The target was eL20, a protein of the large ribosomal subunit, possibly represented here by just one domain.

Target sequence: MQAYRVLGSFPNGKNIQEFTMDVVASDEADARHRVESNFGSRHRVSRRFVNIASIEVIDPSDSKEPKVISAFRGDTSPSAAVATESSAASEEE

The site combined a stretch of strand from Ile16 to Val23, a helical face running from Arg34 to His43, and a loop and short helix spanning Lys64 to Ser70. It offered exposed backbone for hydrogen bonding, nonpolar surface at Phe10, Met21, Val23 and Phe39, and charged groups at Arg34, Arg42, Glu65 and Lys67.

The starting design was an 87-residue minibinder: MSRNERIYREILEAYRYRRYKLEQARREFRRLPRRERRKIRQEIYNIYYNFEFNAYEYLDDIPDDPRLRREIRRKMRIIRRLVRRIL

Backbone model:
Amino acid sequence: MQAYRVLGSFPNGKNIQEFTMDVVASDEADARHRVESNFGSRHRVSRRFVNIASIEVIDPSDSKEPKVISAFRGDTSPSAAVATESSAASEEE
Amino acid sequence: MSRNERIYREILEAYRYRRYKLEQARREFRRLPRRERRKIRQEIYNIYYNFEFNAYEYLDDIPDDPRLRREIRRKMRIIRRLVRRIL
């Protein structure tokens, strides 16, 4: 699971609307699918008209979206927490 | 904290941020020359689509919580109305 920054565009009347979306996805294909599906099902923009210019992995902390930030912060792995605690304990000795 | 409580907090934070950004965009829209309004319109639409995208992903995560789904849809309507008032 990684954070992706998806840049793209779609036709909106006579204009081309550009967008930037930060999403949490398992891989690049999943990120593309989530963005295309949302526009197709929710905004009545056919997937073939959604143009995705780039999909790049980003640091979740560079995102302003709470869903993205929380996905990598709020669900702390027990293994990660144990490793951090063990390292701190060793250094204190 | 339960998953649904976390989702509620996340959507509320996203809503407050987007509402704040839209209010700022409204003020700047009124101050800008007509030729400079195209960029602010693009930004306003980007704010709208980002909120709608995240709201729909939350709705997909909570198919069986009708009260939380109603709150999310209410916030979506508020954001949509704000965008219409600015544009």

Its first helix lay against the target's Lys64 to Ser70 segment, while its second ran along the strand and the helical face. All structures and outcomes described here were computed, and none was verified by experiment. Every mutation was made in the binder, and each variant was built on and compared with the parent, meaning the best design at that point.

## Variant 1: positions 48, 52 and 57

The combination of p.Tyr48Phe, p.Glu52Leu and p.Glu57Gln seemed to hurt predicted binding, and it was dropped. In the parent's second helix, Tyr48 grazed target His43, Glu52 rested against the same histidine, and Glu57 formed a salt bridge with target Arg34 while lying against target Lys67.

The variant could not be placed reliably on the target, so its contacts were unknown. Removing acids beside a basic surface plausibly cost electrostatic attraction, but the mutations were not tested separately.

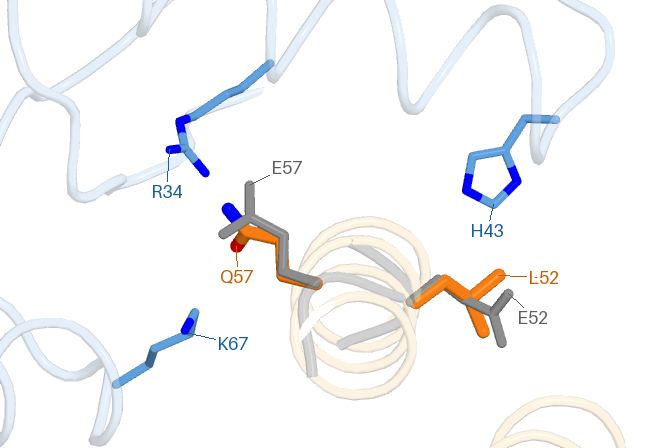
Binder mutations p.Glu57Gln and p.Glu52Leu overlaid on the parent's pose, with old side chains in gray, new ones in orange, and target Arg34, His43 and Lys67 in blue. These views use one predicted model apiece and draw its polar contacts as dashes; only those that persist from model to model count as bonds in the text.

## Variant 2: position 52

The mutation p.Glu52Arg was flagged in the prediction as probably binding more loosely than the parent, so Glu52 stayed. The glutamate had leaned on target His43, whereas the arginine variant had no dependable pose. With target Arg42 nearby, charge repulsion was a reasonable inference, although the loss of a useful acid would also fit both this variant and the previous one.

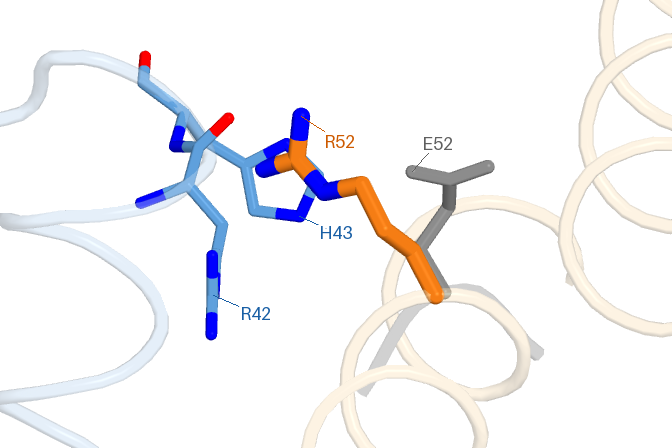
Binder p.Glu52Arg overlaid on the parent's pose beside target Arg42 and His43.

## Variant 3: positions 13, 17 and 42

In silico, p.Glu13Phe, p.Tyr17Trp and p.Gln42His together lowered affinity, and the parent was retained. On the first helix, Glu13 had touched target Pro66 and Tyr17 had touched target Lys64. On the second, Gln42 had hydrogen-bonded to target Gln17 and to the backbone of target Ile16 and Glu18.

No trustworthy arrangement emerged for the variant. A histidine ring may have been unable to reproduce the bonds of a flexible amide, though the new aromatics on the first helix could also have contributed.

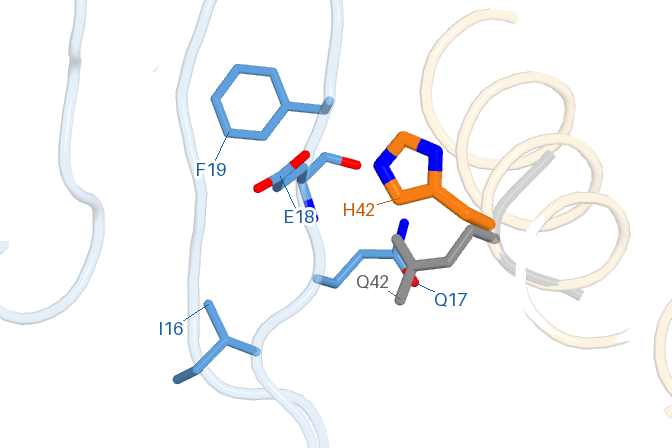
Binder p.Gln42His with target Ile16, Gln17, Glu18 and Phe19.

## Variant 4: position 35

In this binder, p.Arg35Ser left predicted binding about the same and was not adopted. The position lay in a loop, where neither arginine nor serine made lasting contact with the target. That probably explained why both length and charge could be removed with so little effect.

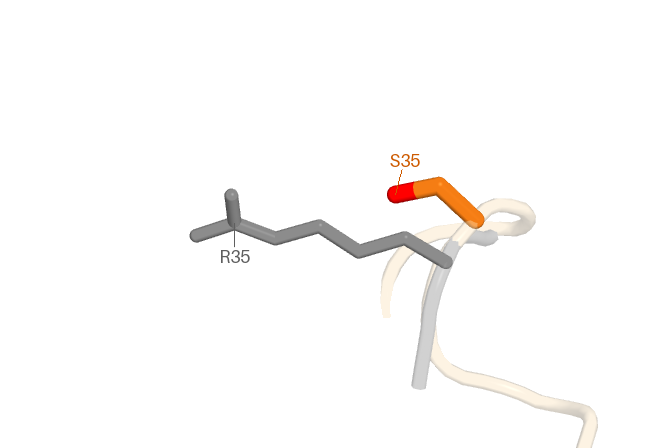
Binder p.Arg35Ser, with the parent overlaid on the variant's pose and no target residue near enough to draw.

## Variant 5: positions 10, 42 and 49

With p.Glu10Arg, p.Gln42His and p.Tyr49Phe in place, predicted engagement of the target was far worse than the parent's, and the set was discarded. Glu10, on the first helix, had hydrogen-bonded to target Ser70. On the second, Gln42 had held the target strand, and Tyr49 had nestled among target Phe10, Gln17, Phe39 and His43.

The variant's position was too uncertain to assign contacts. A reversed charge, a replaced amide and a missing hydroxyl were all possible causes.

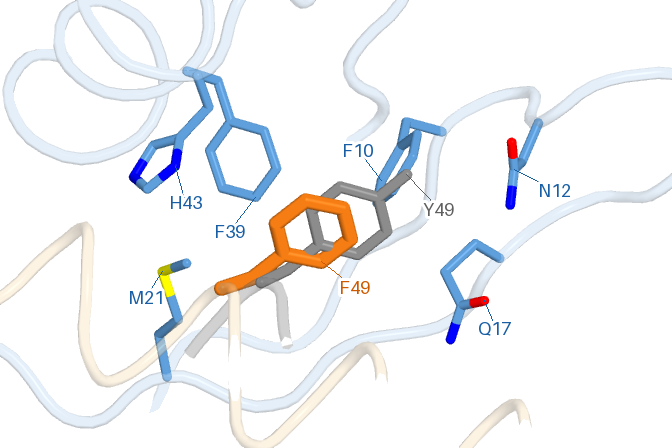
Binder p.Tyr49Phe among target Phe10, Asn12, Gln17, Met21, Phe39 and His43.

## Variant 6: positions 50, 53 and 58

For p.Asn50His, p.Phe53Ser and p.Tyr58Phe, the computed binding verdict was strongly unfavorable, and none was kept. Along the second helix, Asn50 had bonded to the backbone of target Thr20 and touched target Met21. Binder Phe53 had covered target Met21, Val23, Arg34 and Asn38, and binder Tyr58 had lain against target Lys67.

The variant found no convincing pose. Replacing a large ring with serine probably removed substantial nonpolar packing, but its share of the loss could not be isolated.

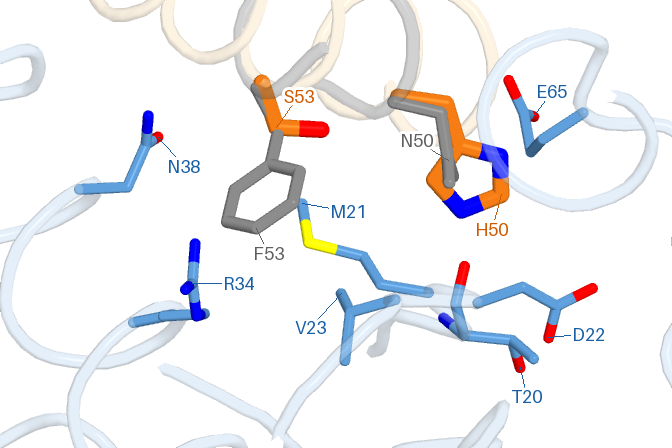
Binder p.Phe53Ser and p.Asn50His overlaid on the parent's pose near target Thr20, Met21, Asp22, Val23, Arg34, Asn38 and Glu65.

## Variant 7: position 13

The mutation p.Glu13Trp seemed not to matter for predicted binding, and the parent stood. Tryptophan rested on target Pro66 just as glutamate had. Aromatic rings often pair well with proline, but this first-helix position apparently accommodated the extra bulk without benefiting from it.

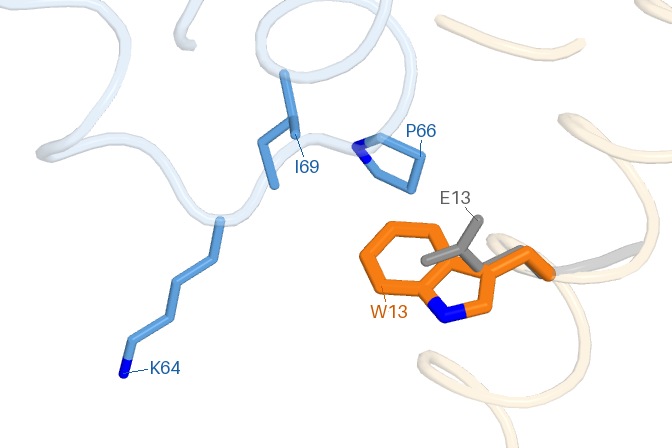
Binder p.Glu13Trp near target Lys64, Pro66 and Ile69, with the parent overlaid on the variant's pose.

## Variant 8: position 10

The prediction flagged p.Glu10Lys as probably binding far more loosely than the parent, so it was rejected. Binder Glu10 had formed a hydrogen bond with target Ser70, and the lysine variant could not be positioned with confidence.

A lysine side chain cannot accept a hydrogen bond as a carboxylate does, and it may also have been repelled by target Lys67. The result suggested that arginine at this position had contributed to the decline in variant 5.

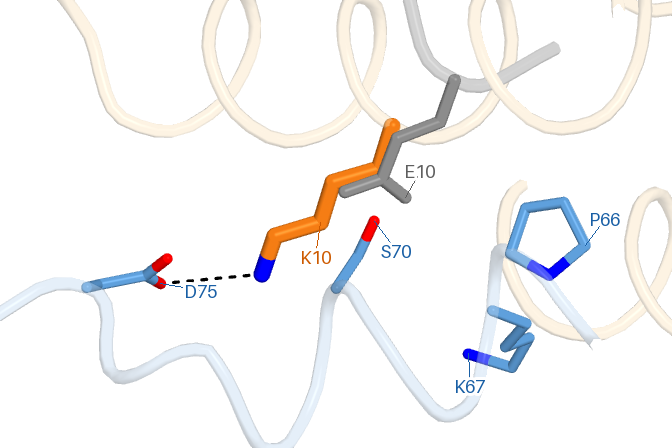
Binder p.Glu10Lys with target Pro66, Lys67, Ser70 and Asp75.

## Variant 9: position 54

In silico, p.Asn54His raised affinity, and this variant became the parent. On the second helix, Asn54 had hydrogen-bonded to target Glu65. Histidine bonded instead to the backbone of target Asp22 and lay against target Glu65 and Lys67.

Its ring offered both a polar edge and a flat face, which probably let it engage the strand and the neighboring segment at once. The improvement came despite the loss of a salt bridge between binder Asp60 and target Arg42.

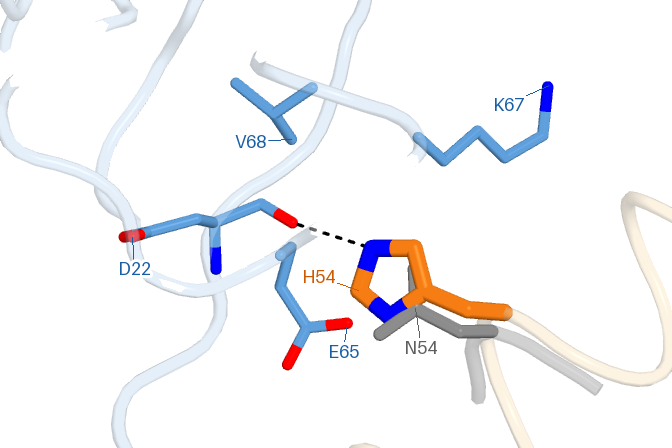
Binder p.Asn54His with target Asp22, Glu65, Lys67 and Val68.

## Variant 10: positions 13, 42 and 61

In this binder, p.Glu13Leu, p.Gln42Asn and p.Asp61Glu boosted predicted binding, and all were carried forward. Binder Leu13 only brushed target Pro66, where glutamate had made fuller contact. Late in the second helix, Glu61 preserved the aspartate's salt bridge to target Lys67.

The shorter amide at binder position 42 still bonded to target Gln17, but exchanged a backbone bond with target Ile16 for one with target Glu18, against which it also rested. A better fit to the strand was possible, although no single mutation could be credited.

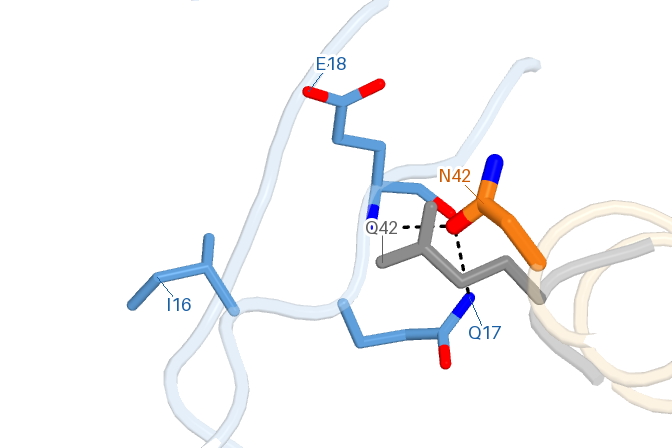
Binder p.Gln42Asn beside target Ile16, Gln17 and Glu18.

## Variant 11: position 21

With p.Lys21Leu in place, the target was predicted to be engaged better than by the parent, and the mutation was kept. Neither side chain at this first-helix position touched the target consistently, so contacts did not explain the gain. Leucine may have stabilized the binder's own helix or its internal packing.

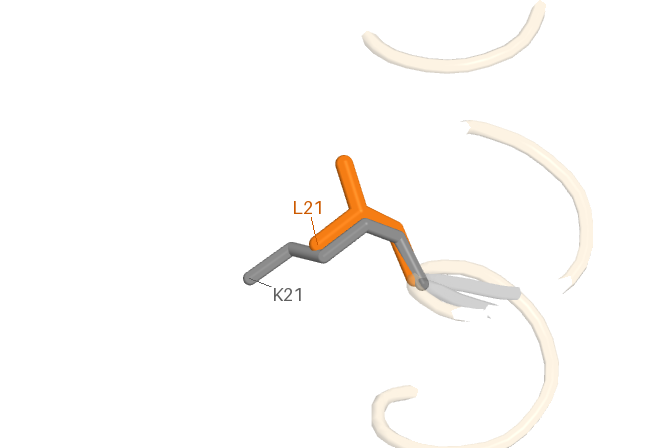
Binder p.Lys21Leu, with the parent superposed on the variant's pose and no target residue within drawing range.

## Variant 12: positions 18, 42 and 78

For p.Arg18His, p.Asn42Gln and p.Ile78Leu, the modelled binding verdict was unfavorable, leaving the parent unchanged. On the first helix, the salt bridge from Arg18 to target Glu65 became a hydrogen bond from histidine. Binder Asn42 by now held only a bond from its own backbone to target Gln17, and glutamine added bonds to the backbone of target Ile16 and Glu18. Position 78, on the third helix, made no lasting target contact with either side chain.

Elsewhere, binder Tyr17 gained contact with target Pro66 as binder Glu10 lost it, and binder Glu57 gained a salt bridge to target Lys67. The additions apparently did not make up for the losses.

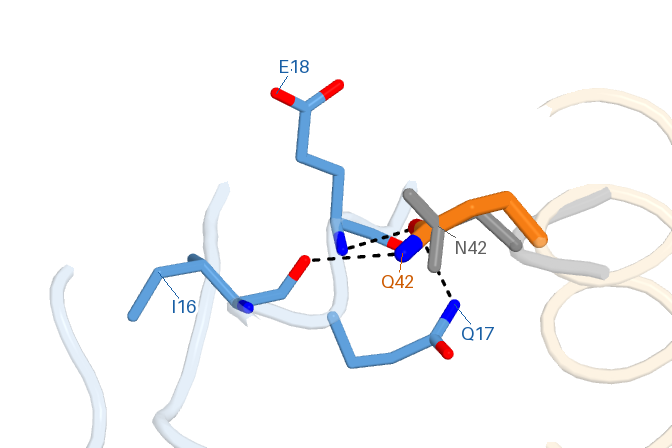
Binder p.Asn42Gln beside target Ile16, Gln17 and Glu18.

## Variant 13: position 18

On its own, p.Arg18His seemed to hurt predicted binding, so arginine was retained. The salt bridge to target Glu65 again gave way to a hydrogen bond, and binder Glu10 again lost contact with target Pro66.

Histidine, being shorter and mostly neutral, was probably a poorer partner for the carboxylate. This mutation alone could have accounted for the outcome of variant 12.

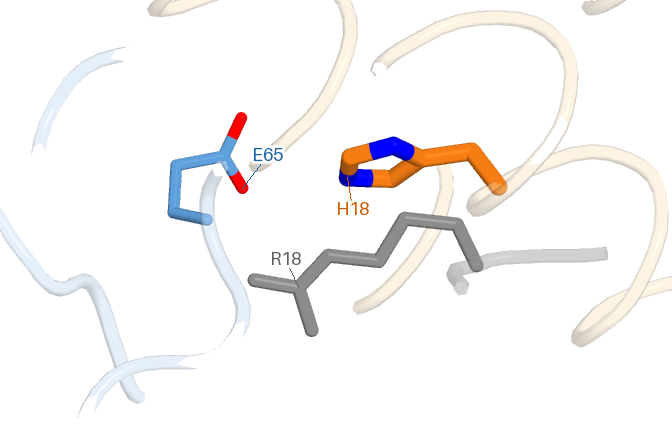
Binder p.Arg18His with target Glu65.

## Variant 14: positions 15, 53 and 78

Together, p.Tyr15His, p.Phe53Ser and p.Ile78His were flagged as probably much looser than the parent in predicted binding, and they were set aside. Binder Phe53 had spanned target Met21, Val23, Arg34, Val35 and Asn38. Serine reached only Met21 and Asn38, hydrogen-bonding to the latter. Binder positions 15 and 78 had no persistent target contact before or after.

Binder Tyr48 also lost its packing against target His43, and binder His54 and Glu57 lost theirs against target Lys67, although Glu57 gained a salt bridge to that lysine. As in variant 6, the missing ring at position 53 was a plausible cause, but the other mutations could not be excluded.

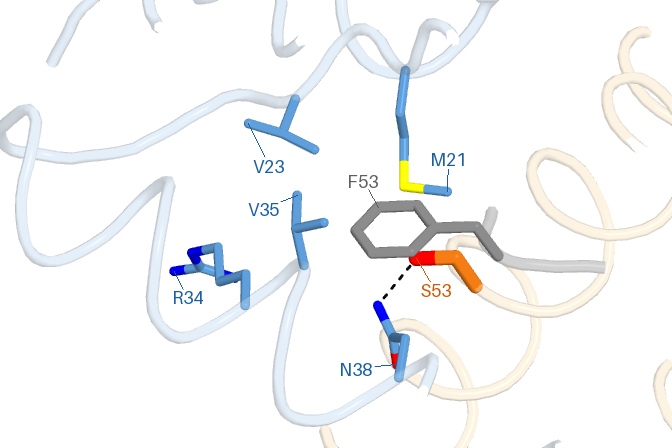
Binder p.Phe53Ser with target Met21, Val23, Arg34, Val35 and Asn38.

## Variant 15: position 15

In silico, p.Tyr15Ser lowered affinity sharply and was not retained. Neither residue at this first-helix position held a stable target contact, so the interface offered no explanation. The tyrosine may have supported the binder's fold in a way that smaller side chains could not. That possibility was a further reason not to blame variant 14 entirely on position 53.

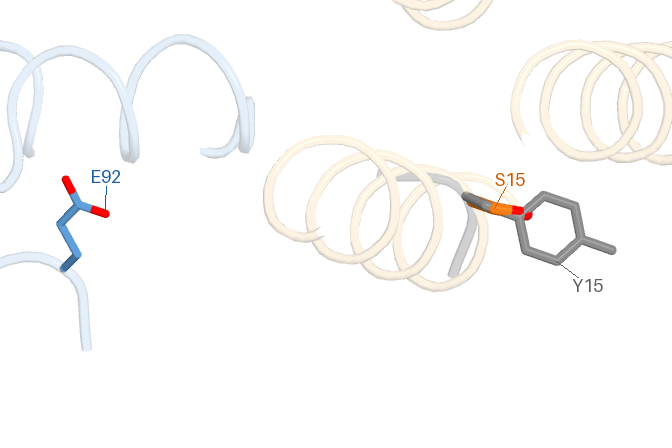
Binder p.Tyr15Ser with target Glu92.

## Variant 16: positions 18, 50 and 56

In this binder, p.Arg18Tyr, p.Asn50Val and p.Tyr56Asp greatly reduced predicted binding, and the parent remained. Binder Tyr18 touched and hydrogen-bonded to target Glu65 but could not form arginine's salt bridge. Binder Val50 still met target Met21 but lacked the amide that had bonded to the backbone of target Thr20. On the second helix, Asp56 replaced tyrosine's packing against target Arg42 with a salt bridge and also bonded to target Asn38.

The pose shifted, and binder Tyr48, His54 and Glu57 lost the same packing as in variant 14. Binder His54 gained a hydrogen bond to target Glu65, and binder Glu57 a salt bridge to target Lys67. The new polar contacts seemingly failed to compensate, though the responsible mutation remained uncertain.

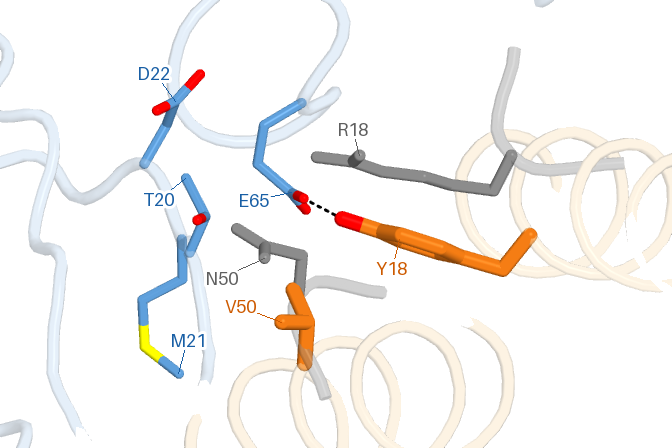
Binder p.Asn50Val and p.Arg18Tyr with target Thr20, Met21, Asp22 and Glu65.

## Variant 17: positions 10, 38 and 78

With p.Glu10Asp, p.Arg38Gly and p.Ile78Leu in place, modelled engagement of the target was better than the parent's, and all were adopted. Binder Asp10 kept the hydrogen bond to target Ser70 while giving up glutamate's packing against target Pro66 and Ser70. On the second helix, Arg38 had only skimmed target Asn15, and glycine made no regular contact. Binder position 78 again had no steady partner on the target.

The pose moved, and binder Arg9 gained a hydrogen bond to target Ser70. Retaining an acid fitted the earlier results at position 10, but the gain belonged to the set as a whole.

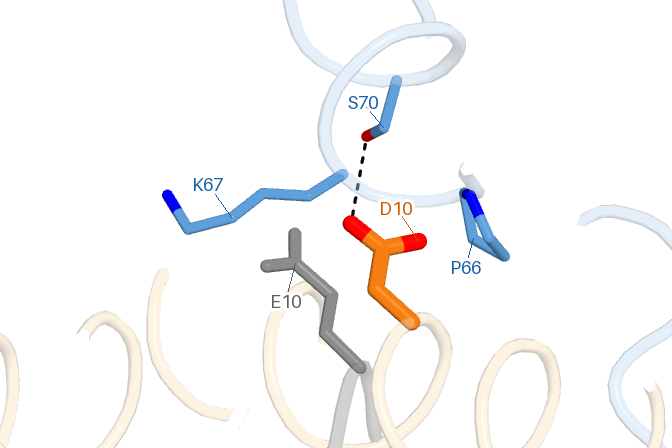
Binder p.Glu10Asp with target Pro66, Lys67 and Ser70.

## The resulting design and the target's preferences

Variant 17 was the best design overall, with a confidently modelled interface and far better predicted binding than the start. It carried p.Glu10Asp, p.Glu13Leu, p.Lys21Leu, p.Arg38Gly, p.Gln42Asn, p.Asn54His, p.Asp61Glu and p.Ile78Leu.

Final sequence: MSRNERIYRDILLAYRYRRYLLEQARREFRRLPRRERGKIRNEIYNIYYNFEFHAYEYLDEIPDDPRLRREIRRKMRLIRRLVRRIL

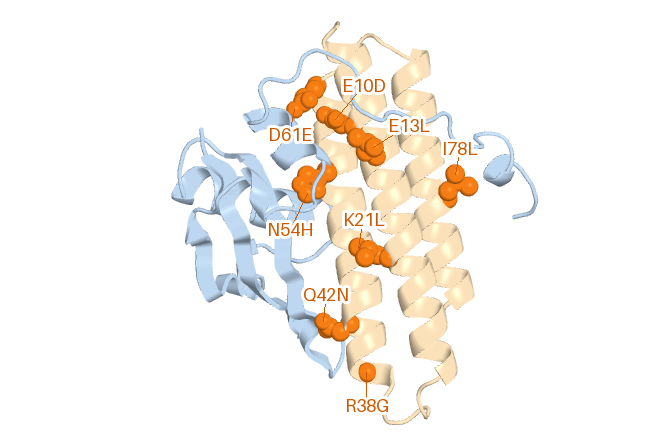
The final complex, with the target in pale blue, the binder in pale orange, and side chains that differ from the start as orange spheres.

The predictions favored a second helix that presented amides to the target strand and rings to the adjoining surface. Binder Asn46 and Asn50 bonded to the backbone of target Thr20, binder Tyr49 sat against target Phe10 and Phe39, and binder Phe53 covered target Met21, Val23 and Val35. Positions 49, 50 and 53 were changed only in combinations, all unfavorable, and position 46 was never varied. Single mutations gave clearer support for histidine at 54, reaching the backbone of target Asp22, and for glutamate over arginine at 52, beside target His43. Acids at binder positions 57 and 61 complemented target Arg34 and Lys67.

On the first helix, the predictions favored an acid at 10 facing target Ser70 and arginine at 18 facing target Glu65, while position 13 tolerated varied side chains against target Pro66. They also favored binder Tyr15 and Leu21, although neither held a steady target contact. They weighed most directly against a positive charge at 10 or 52, histidine at 18 and serine at 15. On the weaker evidence of combined mutations, they also disfavored histidine at 42, loss of the amide at 50 and serine at 53.